The target is a YCII-related domain-containing protein from Aeromicrobium endophyticum: MSLFMVQYAYSVGGEERQYVRPKHAGYLASLEESGALVLSGPYADGMGAVFLYRAVDREACESLVRADPFWQGGFVDEWSVREFLVGFGLPDETDRVVVPEGFVFEYPET

The starting binder is a nanobody: QVQLVESGGGLVQAGGSLRLSCAASGFTFSEAAAWWYRQAPGKEREWVAAISISGDDTWYADSVKGRFTISRDNAKNTVYLQMNSLKPEDTAVYYCNVRWQPPGGRQVEYWGQGTQVTVSA

Predicted starting complex, target first:
């Protein structure tokens, strides 16, 4: 299992998103209960959100993103997925990694 | 070439019904969310309804909830708007909109040309 940091930039027309928000919140609550979502929340400016997913790989993480009602409804203008290595503030010790000196991460382009 | 073509508009008396269709071509319709908007003369375009990529979820503006039903048929590349219990304030040009997220890119938005719905008192 790995952690993935996902970010959304929302499309223009955010009022429509409020009608979908209860379904979106319910989806995230189910993922939190199952352990697939570690944390999430909107940015304070209302223009995006962050999600920390637990998944076996990037493809599994992307499947969780695509099942999101906000994704399904067409509200996401741009998004990114980056594997995330917890150094501090660990919700679960199994997610903590020690990054070797000189190691360079390559991130997939979105 | 991407095309969205609306049809099914017309003149109807208050309390009547119409079914709008939006036929899509030139992109992977089954991977896009679909929306209906409307614009009355002298007013801003407003959202009416949306249907998810999967078709499992639908959403409606408060002004049309319970009267309008959005649906999709991916085999025909078509999204529908069934409009029942029509009121004069539903008079507008109705636009089909789709939102598609290509791999590795920004969301792309496509619009139809619109179809006129006129509801007489």
């Amino acid at each position: 299992m790995s952690l993935f940091m996902v970010q959304y930039a929302y499309s223009v027309g955010g009022e429509e998103r409020q009608y979908v928000r209860p379904k979106h919140a319910g989806y995230l609550a189910s993922l939190e209960e199952s352990g697939a979502l570690v944390l999430s929340g909107p940015y304070a400016d209302g223009m995006g959100a962050v999600f920390l997913y637990r998944a076996v790989d990037r493809e599994a993480c992307e499947s969780l993103v695509r099942a999101d009602p906000f994704w399904q409804g067409g509200f996401v203008d741009e998004w990114s997925v980056r594997e995330f290595l917890v150094g501090f503030g660990l919700p679960d010790e199994t997610d903590r990694v020690v990054v070797p000196e000189g190691f360079v991460f390559e991130y997939p382009e979105t | 070439q991407v095309q969205l073509v609306e049809s099914g508009g017309g003149l109807v008396q208050a309390g009547g019904s119409l079914r709008l269709s939006c036929a899509a071509s030139g992109f992977t319709f089954s991977e896009a969310a679909a929306w209906w908007y409307r614009q009355a003369p002298g007013k801003e375009r407003e959202w009416v309804a949306a249907i998810s990529i999967s078709g499992d979820d639908t959403w409606y503006a408060d002004s049309v909830k319970g009267r309008f039903t959005i649906s999709r048929d991916n085999a025909k590349n078509t999204v529908y708007l069934q409009m029942n219990s029509l009121k004069p304030e539903d008079t507008a040009v109705y636009y089909c909109n789709v939102r598609w997220q290509p791999p590795g890119g920004r969301q792309v938005e496509y619009w139809g040309q619109g179809t006129q719905v006129t509801v007489s008192a």

Residues are numbered sequentially along each chain, without an antibody numbering scheme. All structures and binding effects here are computed, and none has been measured.

The site includes the target's helical residues Glu16, Tyr19, Val20, Lys23 and Trp71 to Gly73, a loop from Gly74 to Val76, and a strand from Asp77 to Trp79. The nanobody's CDR2 sits against target Gln72 and Lys23, its CDR3 follows the loop and strand, and its framework meets Glu16 and Tyr19. Each trial edits the baseline, the best design so far.

## Trial 1: positions 52 and 107

Should we prioritize S52G with Q107T when choosing binders to make? Yes, predicted binding rises.

In CDR2, binder Gly52 largely gives up serine's packing against target Gln72. In CDR3, Thr107 loses glutamine's hydrogen bonds to target Ser11 and Gly74 but keeps those to the backbone of Val76 and Asp77. Elsewhere, binder Trp59 gains packing on target Lys23 and Pro69, while binder Asp57 loses its salt bridge to Lys23. The benefit may lie in this resettling, though we cannot credit either edit alone. Both enter the baseline.

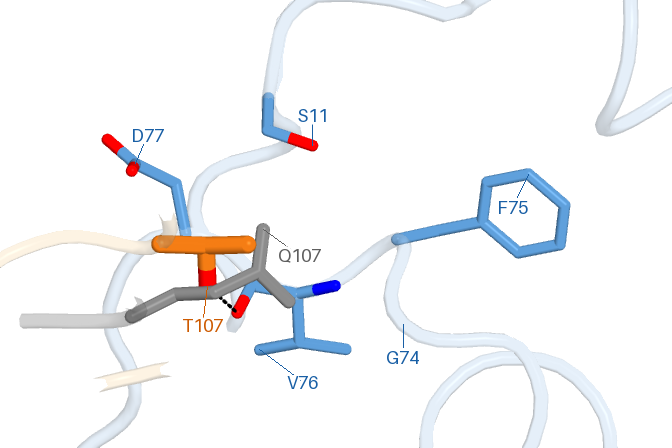
Q107T beside target Ser11 and Gly74 to Asp77, with the old side chain gray, the new one orange and target residues blue. The close-ups each come from a single predicted structure, whose polar contacts are dashed; only those that persist from model to model count as bonds in the text.

## Trial 2: positions 54, 57 and 106

Does the S54Q, D57L, R106N variant enhance binding? No, it sharply reduces predicted binding.

Binder Gln54 replaces serine's side-chain hydrogen bond to target Gln72 with packing, and Leu57 settles against target Pro69 and Gln72. In CDR3, Arg106 forms salt bridges with target Asp77 and Glu78, which the short, neutral asparagine hardly reaches. The new packing apparently cannot repay the lost polar interactions.

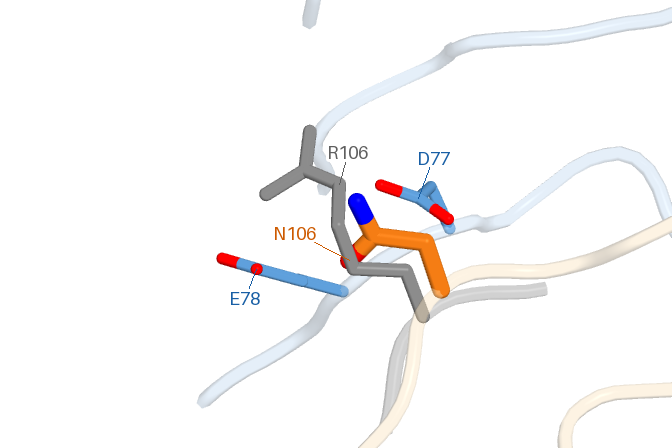
R106N beside target Asp77 and Glu78.

## Trial 3: positions 106 and 107

Do R106L and T107S weaken or strengthen binding? They are predicted to weaken it greatly.

Binder Leu106 still lies against target Glu78, but offers that acidic patch no positive charge. Ser107 hydrogen-bonds to target Asp77 through its side chain, yet loses threonine's bonds to the backbone of Val76 and Asp77. Together, the edits probably loosen CDR3 from the strand.

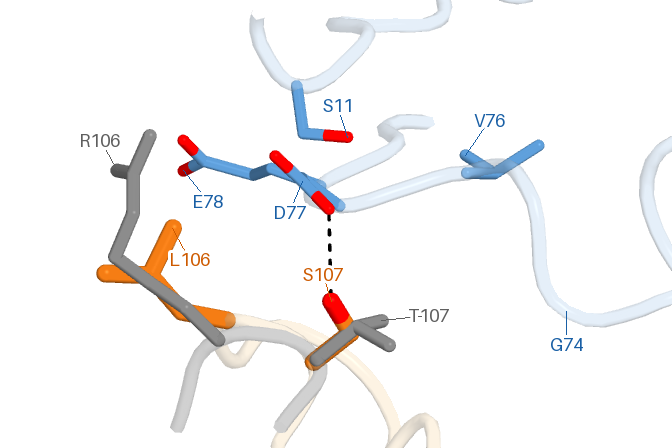
T107S and R106L with target Ser11, Gly74, Val76, Asp77 and Glu78.

## Trial 4: positions 53 and 106

Does the I53S, R106V variant lose affinity? Yes, a large loss is predicted.

Binder Ser53 keeps the backbone bonds to target Gln72 and adds a side-chain hydrogen bond, but surrenders isoleucine's packing against Trp71 and Gln72. Val106 touches target Glu78 without arginine's salt bridges, and binder Arg99 loses its own to target Glu16. Lost nonpolar contact and lost charge pairing are both plausible causes.

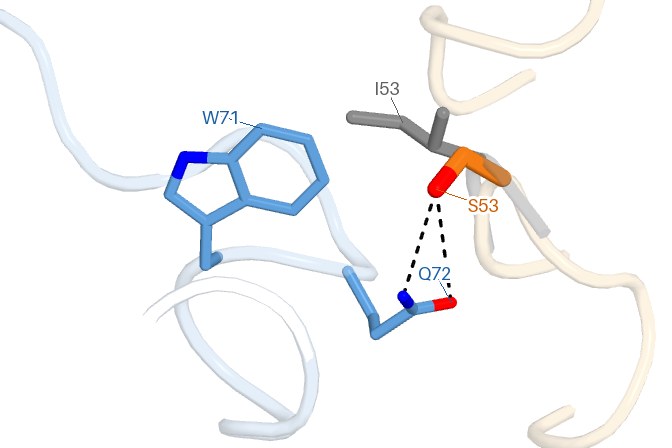
I53S beside target Trp71 and Gln72.

## Trial 5: positions 52, 101 and 103

Do G52A, Q101Y and P103G improve complementarity at the interface? Yes, modelled binding improves.

Binder Ala52 restores packing against target Gln72. In CDR3, Gln101 offers just a hydrogen bond to the backbone of target Asp77, whereas Tyr101 packs against Trp71, Gly74 and Trp79 and bonds to the backbone of Trp71 and Val76. An aromatic ring with a polar tip seems well suited to these tryptophans and the exposed backbone nearby. Position 103 makes no lasting contact either way.

The whole binder also shifts, restoring the salt bridge from its Asp57 to target Lys23, so tyrosine cannot claim sole credit. All three edits join the baseline.

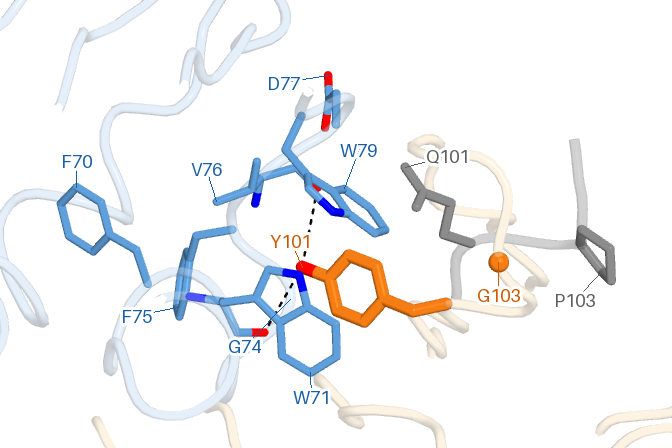
Q101Y and P103G with target Trp71, Gly74, Val76, Asp77 and Trp79.

## Trial 6: positions 101 and 107

With Y101R and T107Q, would you call the binder stronger or weaker? Neither, as its predicted binding is comparable.

Binder Arg101 keeps contact with target Trp71 and bonds to the backbone of Val76 and Asp77, but loses tyrosine's packing on Gly74 and Trp79. Gln107 reaches farther than threonine, touching and hydrogen-bonding to target Gly74. These changes may offset each other, and the baseline stays.

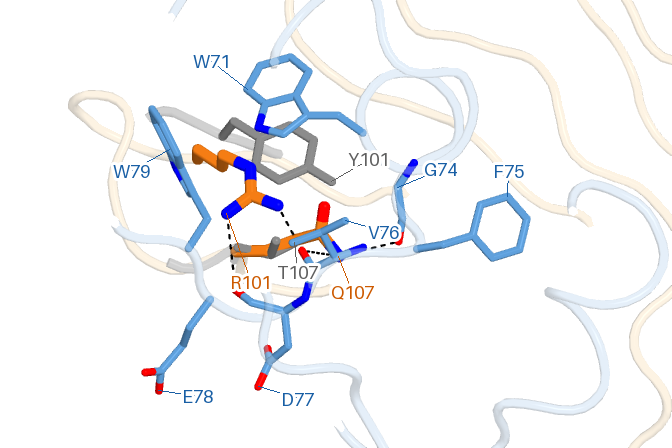
Y101R and T107Q with target Trp71 and Gly74 to Trp79.

## Trial 7: positions 54 and 101

Should S54G with Y101S go high on our list? No, predicted binding falls steeply.

Binder Gly54 retains a backbone bond to target Gln72 but has no hydroxyl to add to it. Ser101 only grazes target Trp71 and Trp79 and loses tyrosine's hydrogen bonds. Shrinking both side chains probably weakens the hold of CDR2 and CDR3 at once.

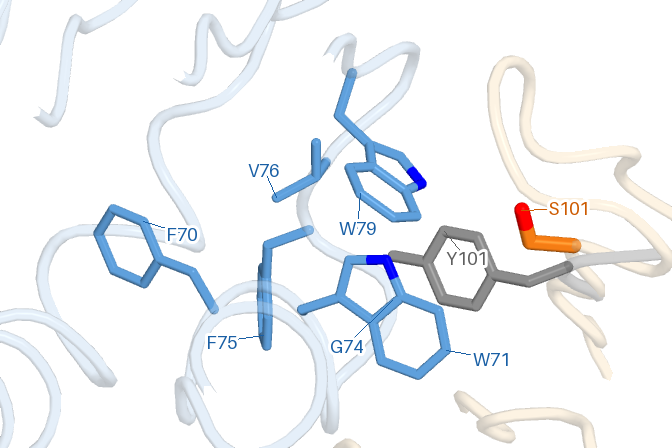
Y101S with target Trp71, Gly74, Val76 and Trp79.

## Trial 8: positions 51 and 106

Does the I51L, R106Q variant enhance binding? No, it is expected to reduce it.

Binder position 51 scarcely meets target Gln72 with either side chain. Gln106 preserves packing against target Glu78 but loses the salt bridge. The missing charge is the likelier explanation, although leucine could have an effect within the nanobody.

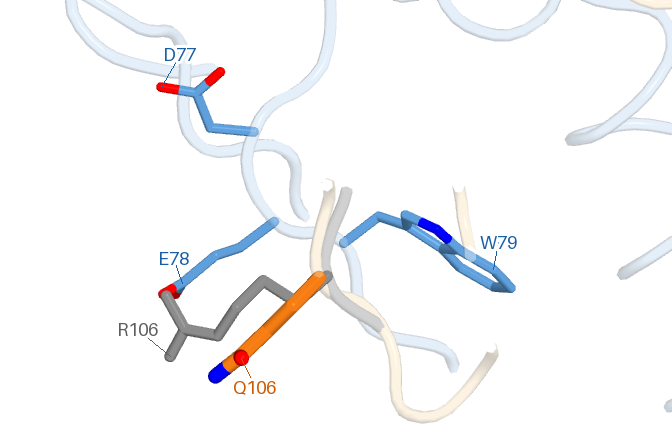
R106Q beside target Asp77, Glu78 and Trp79.

## Trial 9: positions 53 and 105

Do I53W and G105W strengthen or weaken binding? In the prediction, they weaken it.

Binder Trp53 touches the same target residues as isoleucine, Trp71 and Gln72, while Trp105 simply keeps glycine's backbone pairing with target Trp79. Meanwhile, binder Tyr37, Ser54 and Tyr101 lose hydrogen bonds to target Glu16, Gln72 and Trp71, respectively. Despite some gains elsewhere, the bulk seems to disturb neighbours without finding new partners.

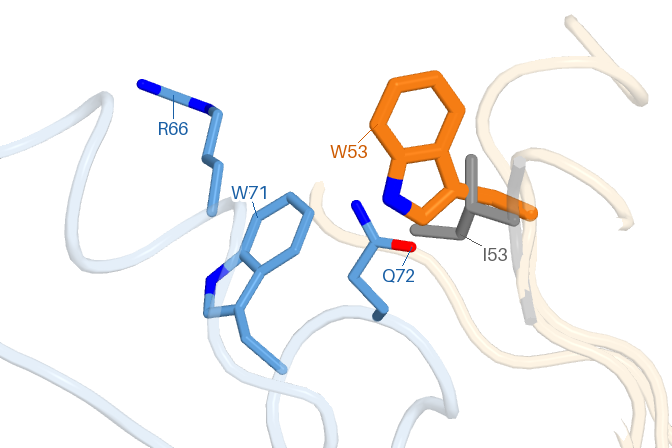
I53W with target Arg66, Trp71 and Gln72.

## Trial 10: positions 101, 105 and 106

Does the Y101M, G105L, R106S variant lose affinity? No, predicted affinity is about preserved.

Binder Met101 lacks tyrosine's hydrogen bonds, but its flexible, nonpolar chain packs against target Trp71, Val76 and Trp79. Leu105 keeps the backbone pairing with target Trp79, and binder Gly104 adds a bond there. Ser106 loses the salt bridge to target Glu78, so arginine is evidently not indispensable in every setting. The contacts do not clearly show what compensates, and the baseline is kept.

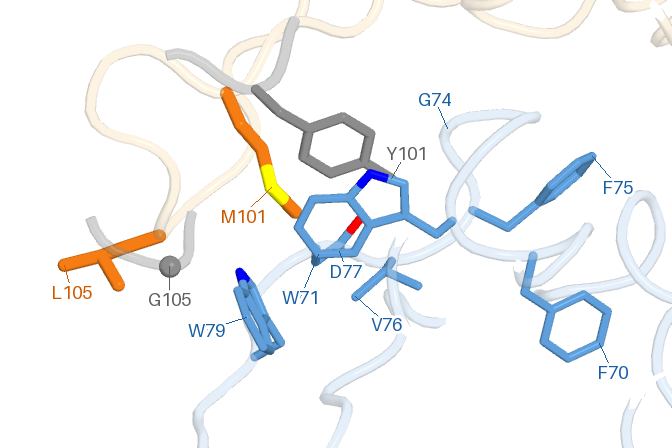
Y101M and G105L with target Trp71, Gly74, Val76 and Trp79.

## Trial 11: positions 54, 99 and 105

Do S54M, R99N and G105F give a better fit to the target? No, computed binding becomes much worse.

Binder Met54 trades serine's side-chain hydrogen bond to target Gln72 for packing. In CDR3, Asn99 touches target Gly74 as arginine does, and Phe105 adds packing on Trp79, but binder Thr107 loses its bond to target Val76. The lost hydrogen bonds and charge may outweigh the added aromatic contact.

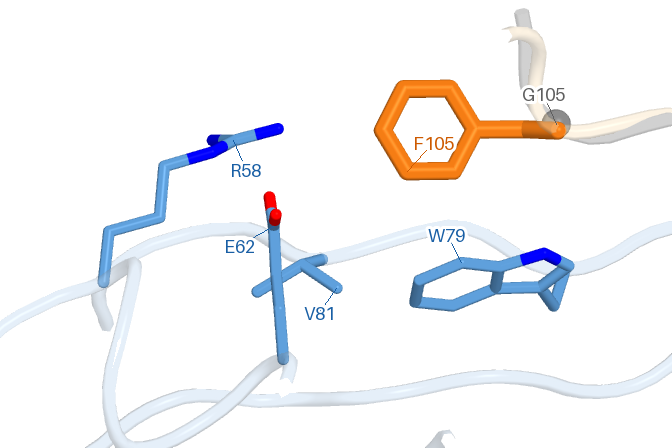
G105F with target Arg58, Glu62, Trp79 and Val81.

## Trial 12: positions 52, 54 and 105

Would A52L, S54W and G105I make a stronger or weaker binder? A far weaker one, by prediction.

Binder Leu52 still packs against target Gln72, but Trp54 loses serine's bonds to it and finds no stable contact. Binder Trp59 also leaves target Gly73 and Phe75, suggesting that the larger side chains crowd CDR2. Ile105 adds a backbone bond to target Trp79, which does not rescue the combination.

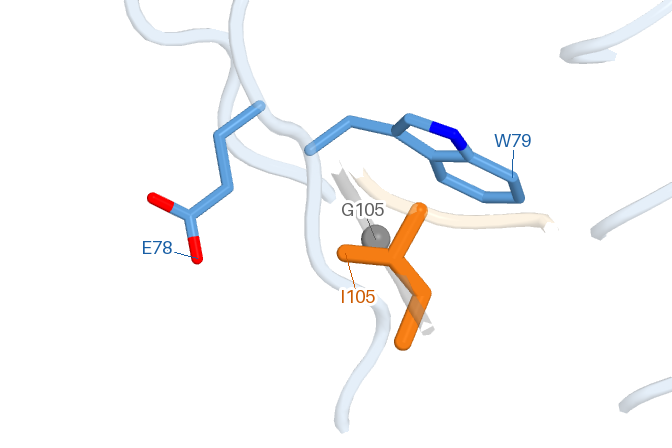
G105I beside target Glu78 and Trp79.

## Trial 13: positions 33 and 54

Do A33Y and S54T deserve priority? No, predicted binding falls.

In CDR1, binder Ala33 touches only target Gly73, whereas tyrosine spreads from Trp71 to Gly74 and bonds to the Trp71 backbone. However, binder Ile53 loses packing on that tryptophan, Tyr101 loses its bond to it, and Arg99 loses packing on target Gly74. The new ring appears to compete with its neighbours. Thr54 keeps a side-chain bond to target Gln72 but drops the backbone one.

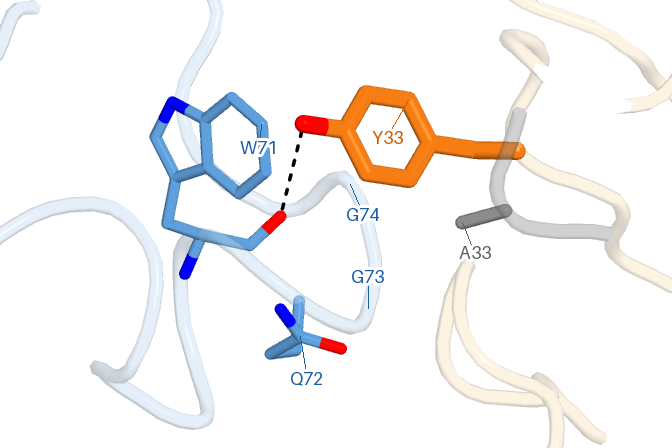
A33Y with target Trp71, Gln72, Gly73 and Gly74.

## Trial 14: positions 56 and 107

Does the D56S, T107Q variant enhance binding? Yes, it enhances modelled binding.

Binder Gln107 reaches target Gly74 while keeping its bond to Val76 and its backbone pairing with Asp77. Binder Arg99 also gains a bond to the Gly74 backbone, although Tyr37 and Tyr101 lose theirs to target Glu16 and Trp71. Position 56 has no lasting contact, but removing its negative charge might help near an acidic target.

Glutamine leaves position 107 in trial 1 and returns here, each time with a predicted gain, so its value may depend on the accompanying edits. Both edits are carried forward.

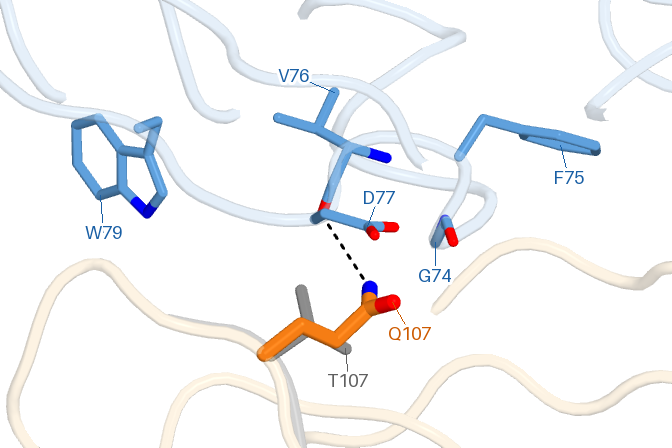
T107Q with target Gly74 to Asp77 and Trp79.

## Trial 15: positions 54 and 99

Do S54M and R99K weaken or strengthen binding? They are expected to weaken it.

Binder Met54 again packs against target Gln72 in place of serine's side-chain hydrogen bond. Lys99 preserves the positive charge and the packing on target Gly74, but misses arginine's bond to its backbone. Charge and contact alone seem to be poor substitutes for these well-placed donors.

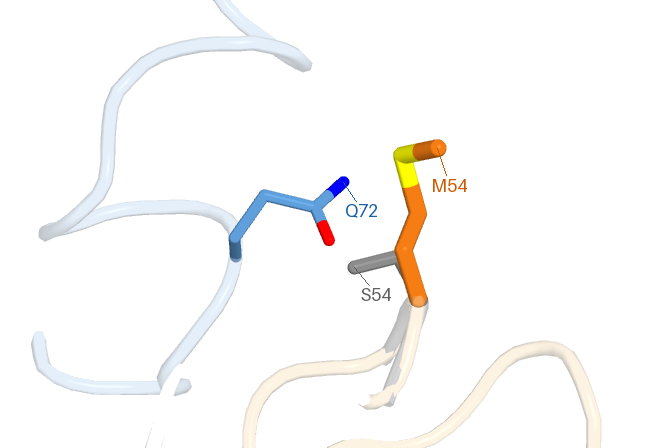
S54M beside target Gln72.

## Trial 16: positions 58, 101 and 107

Does the T58Q, Y101W, Q107T variant lose affinity? Yes, predicted affinity drops.

Binder position 58 loses its faint contact with target Lys23. Trp101 still packs against target Trp71 and Trp79 but lacks tyrosine's bond to Val76, and Thr107 gains a bond to the Asp77 backbone while letting go of Gly74. A looser hold on the target's loop is a plausible cause.

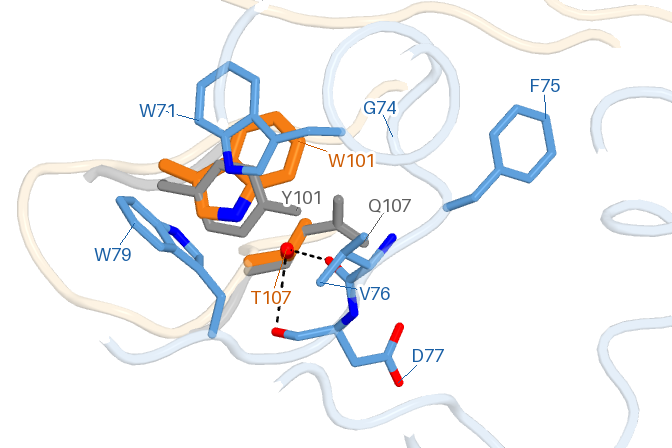
Q107T and Y101W with target Trp71, Gly74, Val76, Asp77 and Trp79.

## What the predictions favor

The best design comes from trial 14 and carries S52A, D56S, Q101Y and P103G relative to the start. Its interface is modelled with confidence, and it is predicted to bind far better than the starting nanobody.

Its sequence is: QVQLVESGGGLVQAGGSLRLSCAASGFTFSEAAAWWYRQAPGKEREWVAAIAISGSDTWYADSVKGRFTISRDNAKNTVYLQMNSLKPEDTAVYYCNVRWYPGGGRQVEYWGQGTQVTVSA

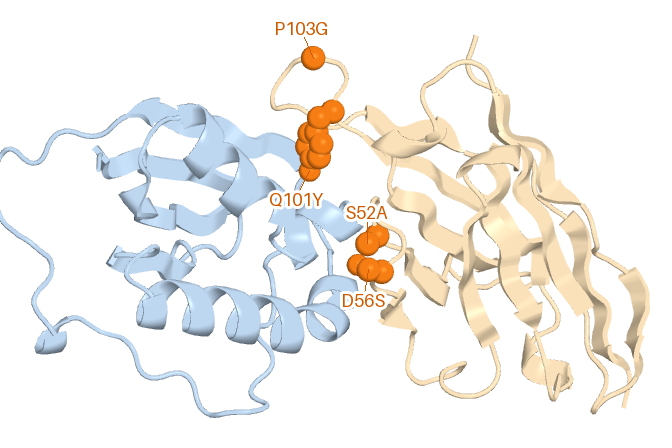
The final complex, with the target pale blue, the binder pale orange and side chains that differ from the start as orange spheres.

Since edits always come in groups, individual preferences are inferences. In CDR3, the predictions favor a sizeable side chain at binder position 101 against target Trp71 and Trp79. Tyrosine also bonds to the target backbone, while methionine and arginine hold level in their combinations. Binder Arg99 and Gln107 supply hydrogen bonds to the target loop, and the backbones of 105 and 107 pair with the strand. Arginine at 106 suits target Glu78, with only the serine-containing combination replacing it at no apparent cost.

Around target Gln72, the predictions favor a small residue at binder position 52, isoleucine at 53 and serine at 54. Binder Trp35, Trp47 and Trp59 provide broad packing on the helices and Phe75 of the target, and binder Asp57 pairs with target Lys23, though the tryptophans are never varied.

The predictions discourage added bulk at binder positions 33 and 52 to 54, a very short side chain at 101, and giving up hydrogen bonds to target Gln72 or the target's loop and strand merely to gain packing.